# A nanobody against a Stage 0 sporulation protein A homolog

The target was the Stage 0 sporulation protein A homolog from Eubacteriales.

Target sequence: MIDAKYILVVEDNDKNLRLLKDFLESQGYTVQAAKSGRECLDLAAACNPGLILMDIQMPDIDGITVTNLLKKEEKTAQIPIVAITAMVMKGDKERILQSGCDGYLEKPVKFDLLLEMVQKWF

Starting nanobody, numbered sequentially along the chain: QVQLVESGGGLVQAGDSLRLSCAASGRTFSLFAMGWFRQAPGKERERVASILVKNGSTDYADSVKGRFTISRDNAKRTLYLQMNTLKPEDTAVYYCAAIDRDNKIYWGQGTQVTVSS

Backbone model:
């Protein structure tokens, strides 16, 4: 059960983060940003988002690991997580599917597909 | 920087109500969320309730749903926790917390709530 109504965007690239945040806010969503996996874990535990948009490839903790951690903890396990990935190389798709992600979007993110995914899971 | 000062704790009997207050000062315009946490002796700090500053959306731990209510008075920069039907298990130090848009978490010093049976 999702108790809070905000979207957490997890992305280490400032331009990509600003683009996603600005677009979602223009559509009326409340959005908070995290620039690292650690920030994501800390914020989600402190204040549960209704949806996480997770960049899988981050420098501190990869998004698959973050997804596993979130899904193992009772207080965050119910939060929908949609992965964002730049490319699917051999093995990446299997790792994303096995992580417990609820959906995925390929980069560059097409805004119509982003909205469709948000409407499905938020 | 944001400073948080809790008040309103005390000793009460099971079944009583108590209202905690948290006065926020400093750069409060940058806050994204506020909340209450608690820590009982020998246990880890746990989230009790949170509220989003922008839209007032609230979230509660299962153990307090239906008994506790978080609210915020924007004009007074004050966060409240109304605690009804208190149980001995609610005995803890209660901490006010705030999260800014850069994800920095600010903590108060805590206020003791003790519920006797």
């Amino acid at each position: 059960m999702i108790d809070a109504k905000y979207i957490l965007v997890v992305e280490d690239n400032d331009k990509n983060l600003r683009l996603l945040k600005d677009f979602l806010e223009s559509q009326g969503y409340t959005v908070q940003a995290a620039k690292s996996g650690r920030e994501c874990l800390d914020l989600a535990a402190a204040c549960n988002p209704g949806l996480i948009l997770m960049d899988i490839q981050m420098p501190d903790i990869d998004g698959i690991t973050v997804t596993n951690l979130l899904k193992k903890e009772e207080k965050t396990a119910q939060i929908p997580i949609v992965a964002i990935t730049a490319m699917v190389m051999k093995g990446d798709k299997e790792r994303i599917l096995q992580s417990g992600c609820d959906g995925y979007l390929e980069k560059p993110v097409k805004f119509d597909l982003l909205l469709e995914m948000v409407q499905k899971w938020f | 920087q944001v400073q948080l000062v809790e008040s309103g704790g005390g000793l009460v009997q099971a079944g009583d109500s108590l209202r905690l207050s948290c006065a926020a000062s400093g750069r409060t315009f940058s806050l994204f969320a506020m909340g209450w946490f608690r820590q009982a002796p020998g246990k880890e700090r746990e989230r009790v309730a949170s509220i989003l500053v922008k839209n007032g959306s609230t979230d509660y731990a299962d153990s307090v749903k239906g008994r506790f209510t978080i609210s915020r008075d924007n004009a007074k920069r004050t966060l409240y926790l109304q605690m009804n039907t208190l149980k001995p298990e609610d005995t803890a130090v209660y901490y006010c917390a705030a999260i800014d848009r850069d994800n920095k978490i600010y903590w108060g010093q805590g206020t003791q709530v003790t519920v006797s049976s």

All structures and binding effects described here were predicted by computation, and none was measured in a laboratory.

## CDR1 and the target's Tyr6 and Gln32

The first mutant put valine in place of the binder's Phe32 and glutamine in place of Asn55, and was predicted to weaken binding greatly. Phe32, in CDR1, had rested against the target's Tyr6 and Gln32, while Asn55, in CDR2, had hydrogen-bonded to its Thr30. No reliable binding geometry emerged. Valine may have been too short to replace the ring, although glutamine could also have contributed.

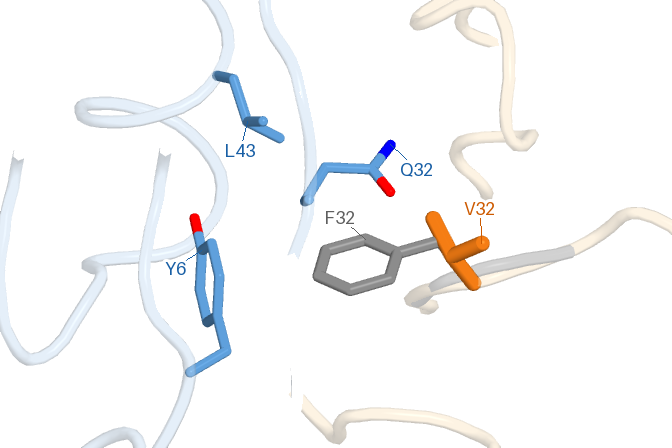
Valine in place of Phe32, overlaid on the starting pose near the target's Tyr6, Gln32 and Leu43, with the old side chain gray, the new one orange and target residues blue. The close-ups each come from a single predicted structure, whose polar contacts are dashed; the text goes by what most predictions agree on, which may be fewer bonds.

Leucine in place of Phe32, with lysine in place of Arg101 in CDR3, came out far behind in the prediction. This mutant also lacked a credible pose. Lysine preserved the positive charge, and Arg101 had bonded to the target's Gln32 through the backbone, so the missing aromatic ring was the likelier cause. The starting design remained the current lead.

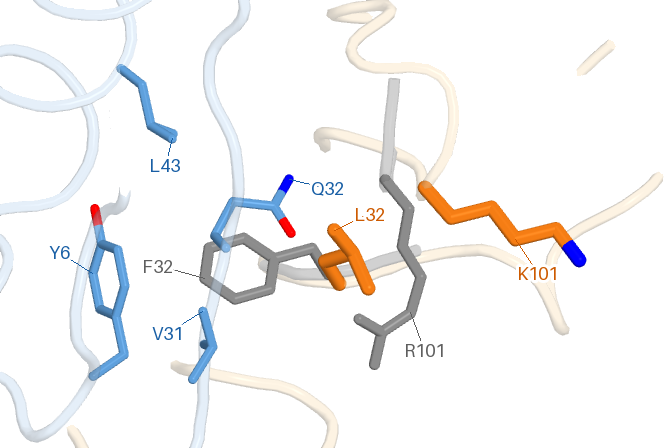
Leucine at 32 and lysine at 101, overlaid on the starting pose near the target's Tyr6, Val31, Gln32 and Leu43.

## CDR2 and the target's N-terminal segment

Aspartate in place of Asn55 and valine in place of Thr58 were predicted to be tolerated, without displacing the current lead. The hydrogen bond to the target's Thr30 gave way to glancing contact with Ala4 and Thr30, and position 58 still only brushed its Asp3. The binder's Ser57 settled against the target's Ala4, perhaps offsetting the loss.

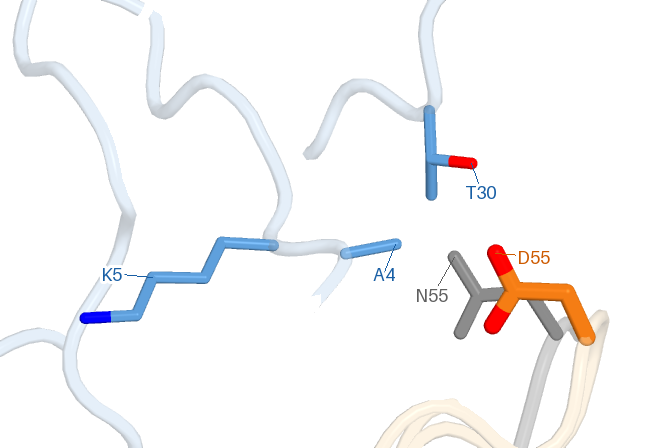
Aspartate in place of Asn55, with the target's Ala4, Lys5 and Thr30.

With isoleucine in place of Leu52 and asparagine in place of Arg101, the next mutant outperformed the current lead in silico, and both swaps were carried forward. Leu52 had touched the target's Lys5 and Tyr6, whereas isoleucine kept only Tyr6. Asn101 retained the backbone bond to the target's Gln32 while removing a positive charge near its Lys21, which plausibly relieved repulsion. Elsewhere in the binder, Asn55 gained a hydrogen bond to the Lys5 backbone and Asp100 lost its backbone bond to Gln32. Neither swap could be credited alone.

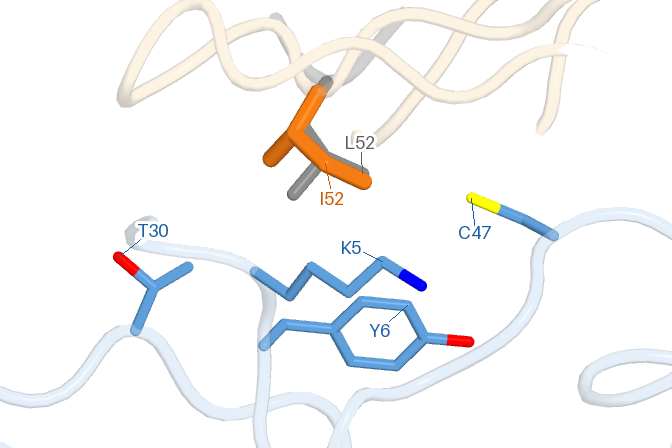
Isoleucine in place of Leu52, with the target's Lys5, Tyr6, Thr30 and Cys47.

Glycine in place of Ser57 and leucine in place of Ile105 left predicted binding about the same, and were not kept. The binder's Ser57 and Asp59 had both leaned on the target's Lys5; those contacts disappeared, and glycine merely grazed Ala4. In CDR3, Leu105 lost isoleucine's faint contact with the target's Ala46, while Asp100 recovered its backbone bond. These small changes apparently balanced.

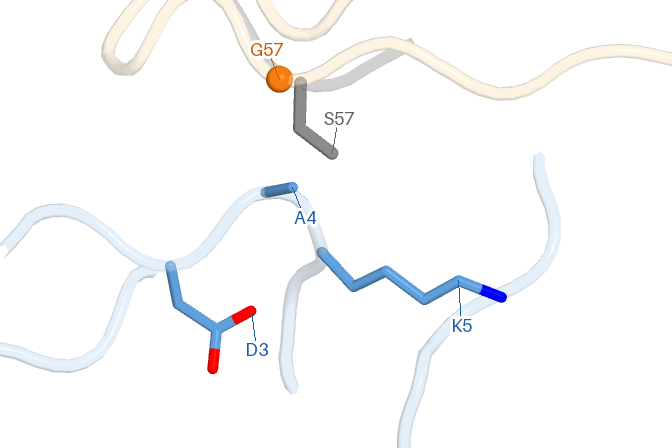
Glycine in place of Ser57, with the target's Asp3, Lys5 and Ala4.

## CDR3 and the target's strand and helix

Alanine in place of Val53 and threonine in place of Asp100 made no appreciable difference in the prediction, so the current lead stood. Neither residue at 53 held a steady contact, and threonine, like aspartate, only skimmed the target's Gln32. Both side chains seemed peripheral to recognition.

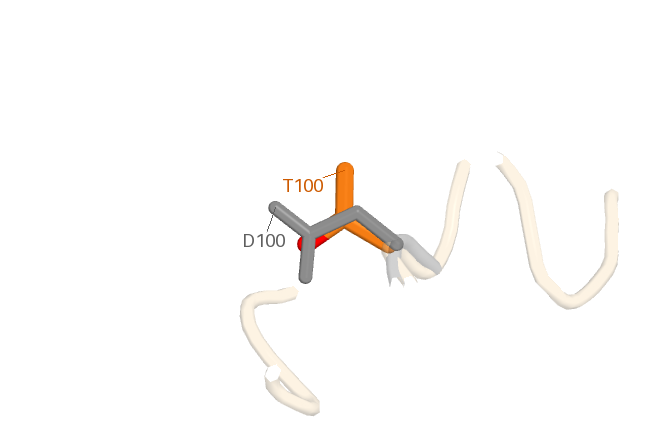
Threonine in place of Asp100, with no target residue near enough to be drawn.

Lysine in place of Ser57, together with glutamine in place of Asn103, was predicted to be severely damaging. Asn103 had hydrogen-bonded to the target's Gln32, Glu39 and Ala33 backbone, and the mutant found no convincing pose. Glutamine carries the same amide on a longer arm, which may have misaligned this network. Lysine at 57 would also have brought positive charge close to the target's Lys5.

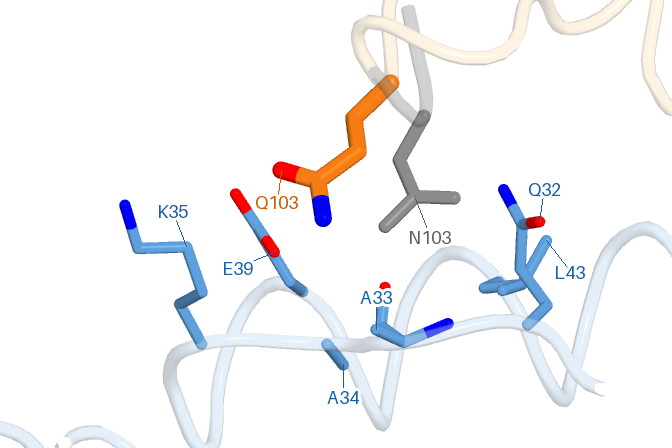
Glutamine in place of Asn103, overlaid on the current lead's pose near the target's Gln32, Ala33, Ala34, Lys35, Glu39 and Leu43.

Asparagine in place of Asp100 and phenylalanine in place of Ile105 were predicted to strengthen binding, and this mutant became the current lead. Position 100 remained marginal, but where isoleucine had scarcely reached the target's Ala46, the ring lay against both Asp42 and Ala46. The binder's Arg47 also packed against Ala46, and its Ser50 and Ile52 against the target's Cys47, while Asp59 left Lys5. A broad ring suits the flat helical surface around an alanine, making Phe105 the likelier contributor, though removing the charge at 100 may also have helped.

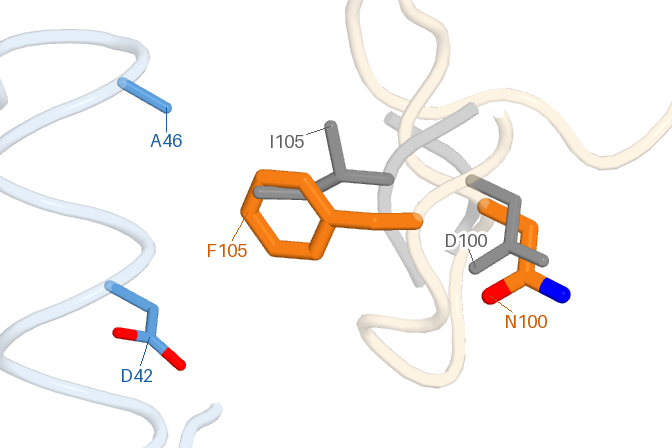
Phenylalanine at 105 and asparagine at 100, with the target's Asp42 and Ala46.

## CDR2 and the target's Thr30 and Cys47

Alanine in place of Asn55 and leucine in place of Ser57 came out level in the prediction and were not adopted. Asn55 had been hydrogen-bonding to the target's Thr30 and the backbone of Ala4 and Lys5, and Ser57 to the Ala4 backbone. Those bonds vanished, but alanine still touched Thr30, and leucine covered Ala4, Lys5 and Thr30. The binder's Phe32 also reached the target's Leu43, and Asp59 bonded to its Asn48. New packing seemed able to compensate for the lost polar contacts.

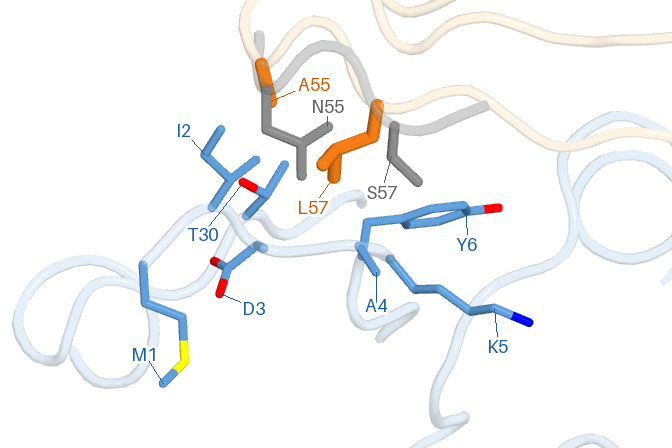
Leucine at 57 and alanine at 55, with the target's Met1 through Tyr6 and Thr30.

A mutant with glycine in place of Ser50 and valine in place of Ile52 badly underperformed in silico. Glycine gave up the contact with the target's Cys47, and valine only grazed Tyr6, Thr30 and Cys47, where isoleucine had fitted against Tyr6 and Cys47. The binder's Asn103 also lost its packing with the target's Glu39 and Leu43, although Asn100 gained a backbone bond to Gln32. Shortening both side chains probably left the interface underfilled.

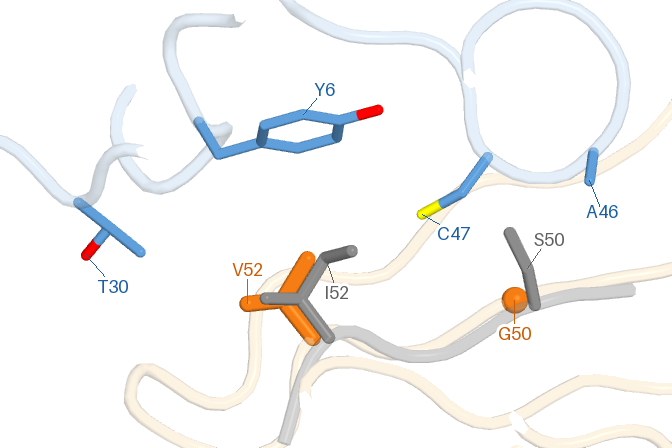
Valine at 52 and glycine at 50, with the target's Tyr6, Thr30, Ala46 and Cys47.

## The three loops across the target's face

Valine in place of Phe32, now paired with serine in place of the binder's Ala33, was predicted to weaken binding sharply. No dependable pose remained. The swaps removed the ring from the target's Tyr6 and Gln32 and put a hydroxyl where alanine had met its Cys47. Either could have disrupted the largely nonpolar packing.

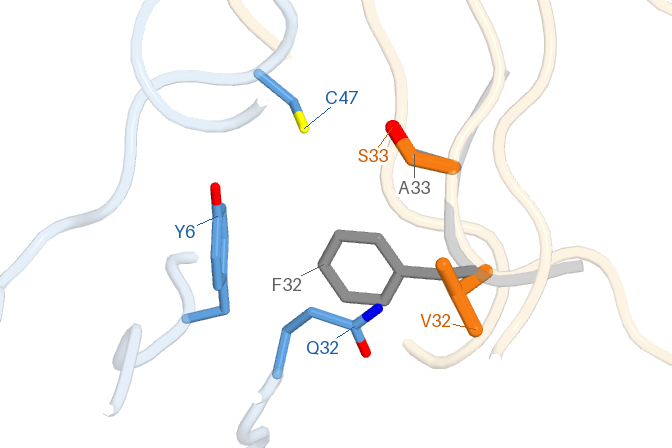
Valine at 32 and serine at 33, overlaid on the current lead's pose near the target's Tyr6, Gln32 and Cys47.

The prediction placed glutamate in place of Ser57, with tyrosine in place of Asn103, far behind the current lead. No trustworthy complex was modelled. Tyrosine was probably too large to reproduce asparagine's bonds and its fit against the target's Glu39 and Leu43. Glutamate, however, also replaced the serine bonded to the target's Ala4, so the cause stayed ambiguous.

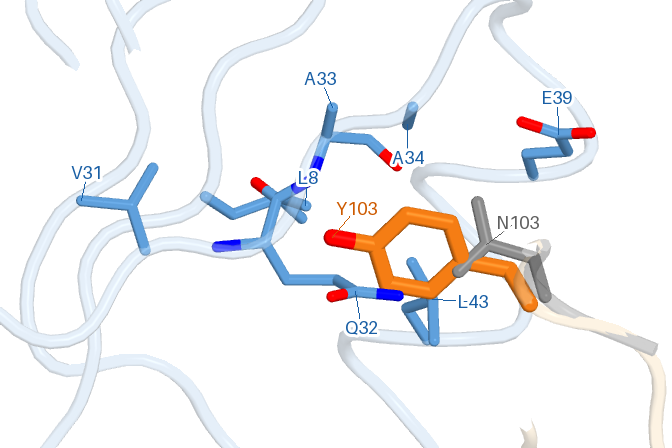
Tyrosine in place of Asn103, overlaid on the current lead's pose near the target's Leu8, Val31 through Ala34, Glu39 and Leu43.

Tyrosine in place of Phe32 and lysine in place of Phe105 were predicted to be highly damaging. The mutant had no well-defined pose. Tyrosine added a hydroxyl to the ring beside the target's Tyr6 and Gln32, possibly crowding the site. Lysine might have paired with the target's Asp42, but lacked a flat face to cover Ala46.

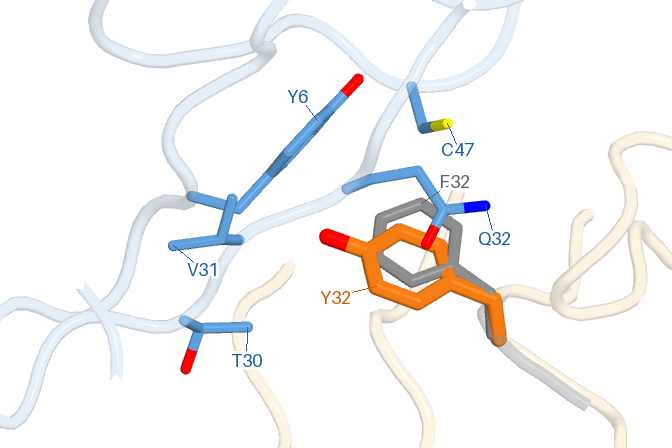
Tyrosine in place of Phe32, overlaid on the current lead's pose near the target's Tyr6, Thr30, Val31, Gln32 and Cys47.

Threonine in place of Ile52 and methionine in place of Gly56 underperformed by a wide margin in silico. Again the binding geometry was uncertain. Threonine, shorter and more polar, probably filled the space at the target's Tyr6 and Cys47 poorly. Gly56 had made no steady contact, but may have allowed a loop conformation that methionine resisted.

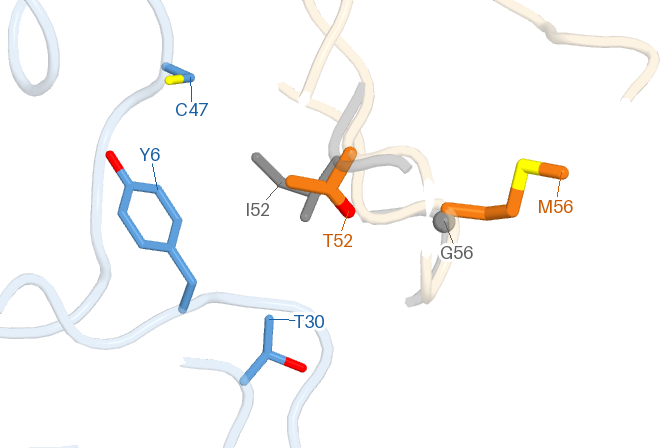
Threonine at 52 and methionine at 56, overlaid on the current lead's pose near the target's Tyr6, Thr30 and Cys47.

For aspartate in place of Asn55 with leucine in place of Ile99, predicted binding weakened drastically. No credible pose was found. Earlier tolerance of aspartate and alanine at 55 cast suspicion on position 99, where isoleucine had packed against the target's Leu43. Yet Asn55 had acquired backbone partners since aspartate was first tried, and aspartate cannot donate hydrogen bonds as an amide does.

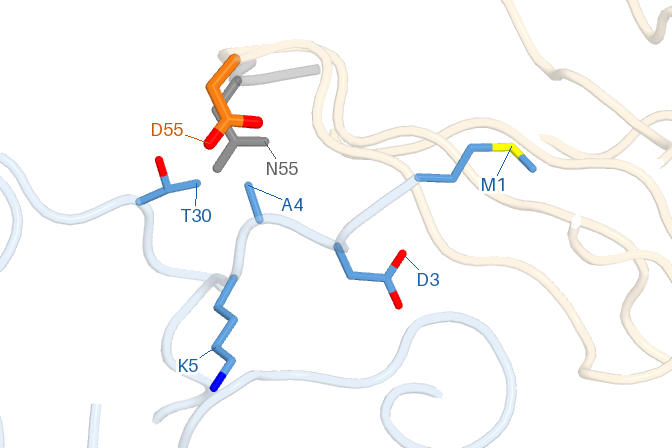
Aspartate in place of Asn55, with the target's Met1, Asp3, Ala4, Lys5 and Thr30.

Serine in place of Phe32 and tryptophan in place of Phe105 came out far behind in the prediction. This mutant had no reliable pose either. Serine could hardly cover the target's Tyr6 and Gln32, which might alone explain the result, leaving tryptophan's fit against Asp42 and Ala46 unresolved.

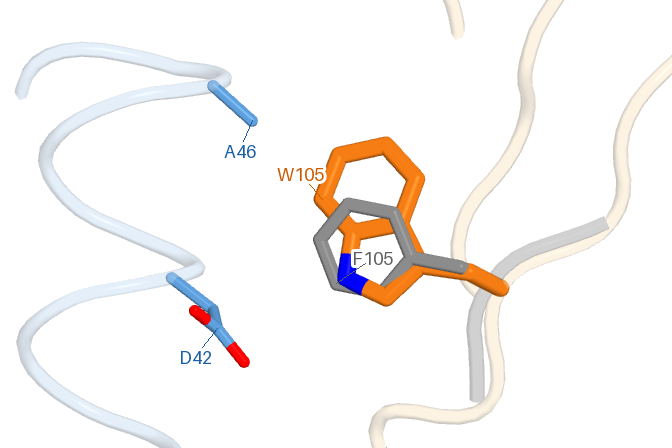
Tryptophan in place of Phe105, overlaid on the current lead's pose near the target's Asp42 and Ala46.

## What the target asks of a binder

The best design carried Ile52, Asn100, Asn101 and Phe105. It came out far ahead of the start in the prediction, with moderate confidence in its modelled interface.

Best design: QVQLVESGGGLVQAGDSLRLSCAASGRTFSLFAMGWFRQAPGKERERVASIIVKNGSTDYADSVKGRFTISRDNAKRTLYLQMNTLKPEDTAVYYCAAINNDNKFYWGQGTQVTVSS

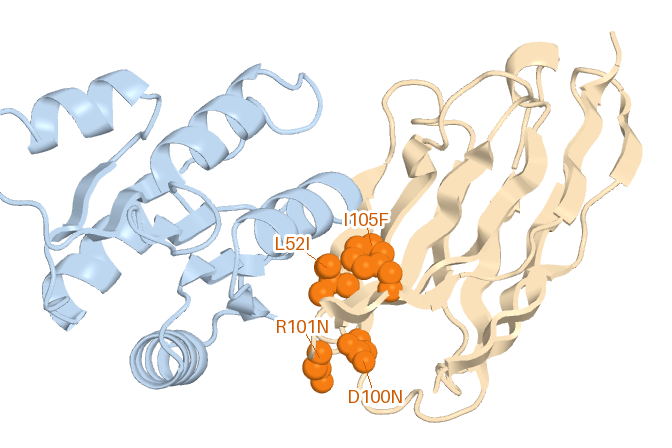
The whole complex, with the target pale blue, the binder pale orange and the side chains changed from the start as orange spheres.

The predictions favored close packing by the binder's Phe32 against the target's Tyr6 and Gln32, Ile52 against Tyr6 and Cys47, Ile99 against Leu43, and Phe105 against Asp42 and Ala46. The binder's small Ala33 and Ser50 met the target's Cys47, while its framework Phe37 and Arg47 covered Ala46. Among polar residues, the predictions favored a short amide at 103, bonded to the target's Gln32, Glu39 and Ala33 backbone, and a neutral residue at 101, near its Lys21. Binder positions 53, 55, 57, 58 and 100 accepted some variation.

The changes to avoid were replacing Phe32 or Asn103 and shrinking the side chains at 50 and 52; charged residues at 57 and leucine at 99 were also suspect. Because every mutant combined swaps, these predicted preferences remained inferences.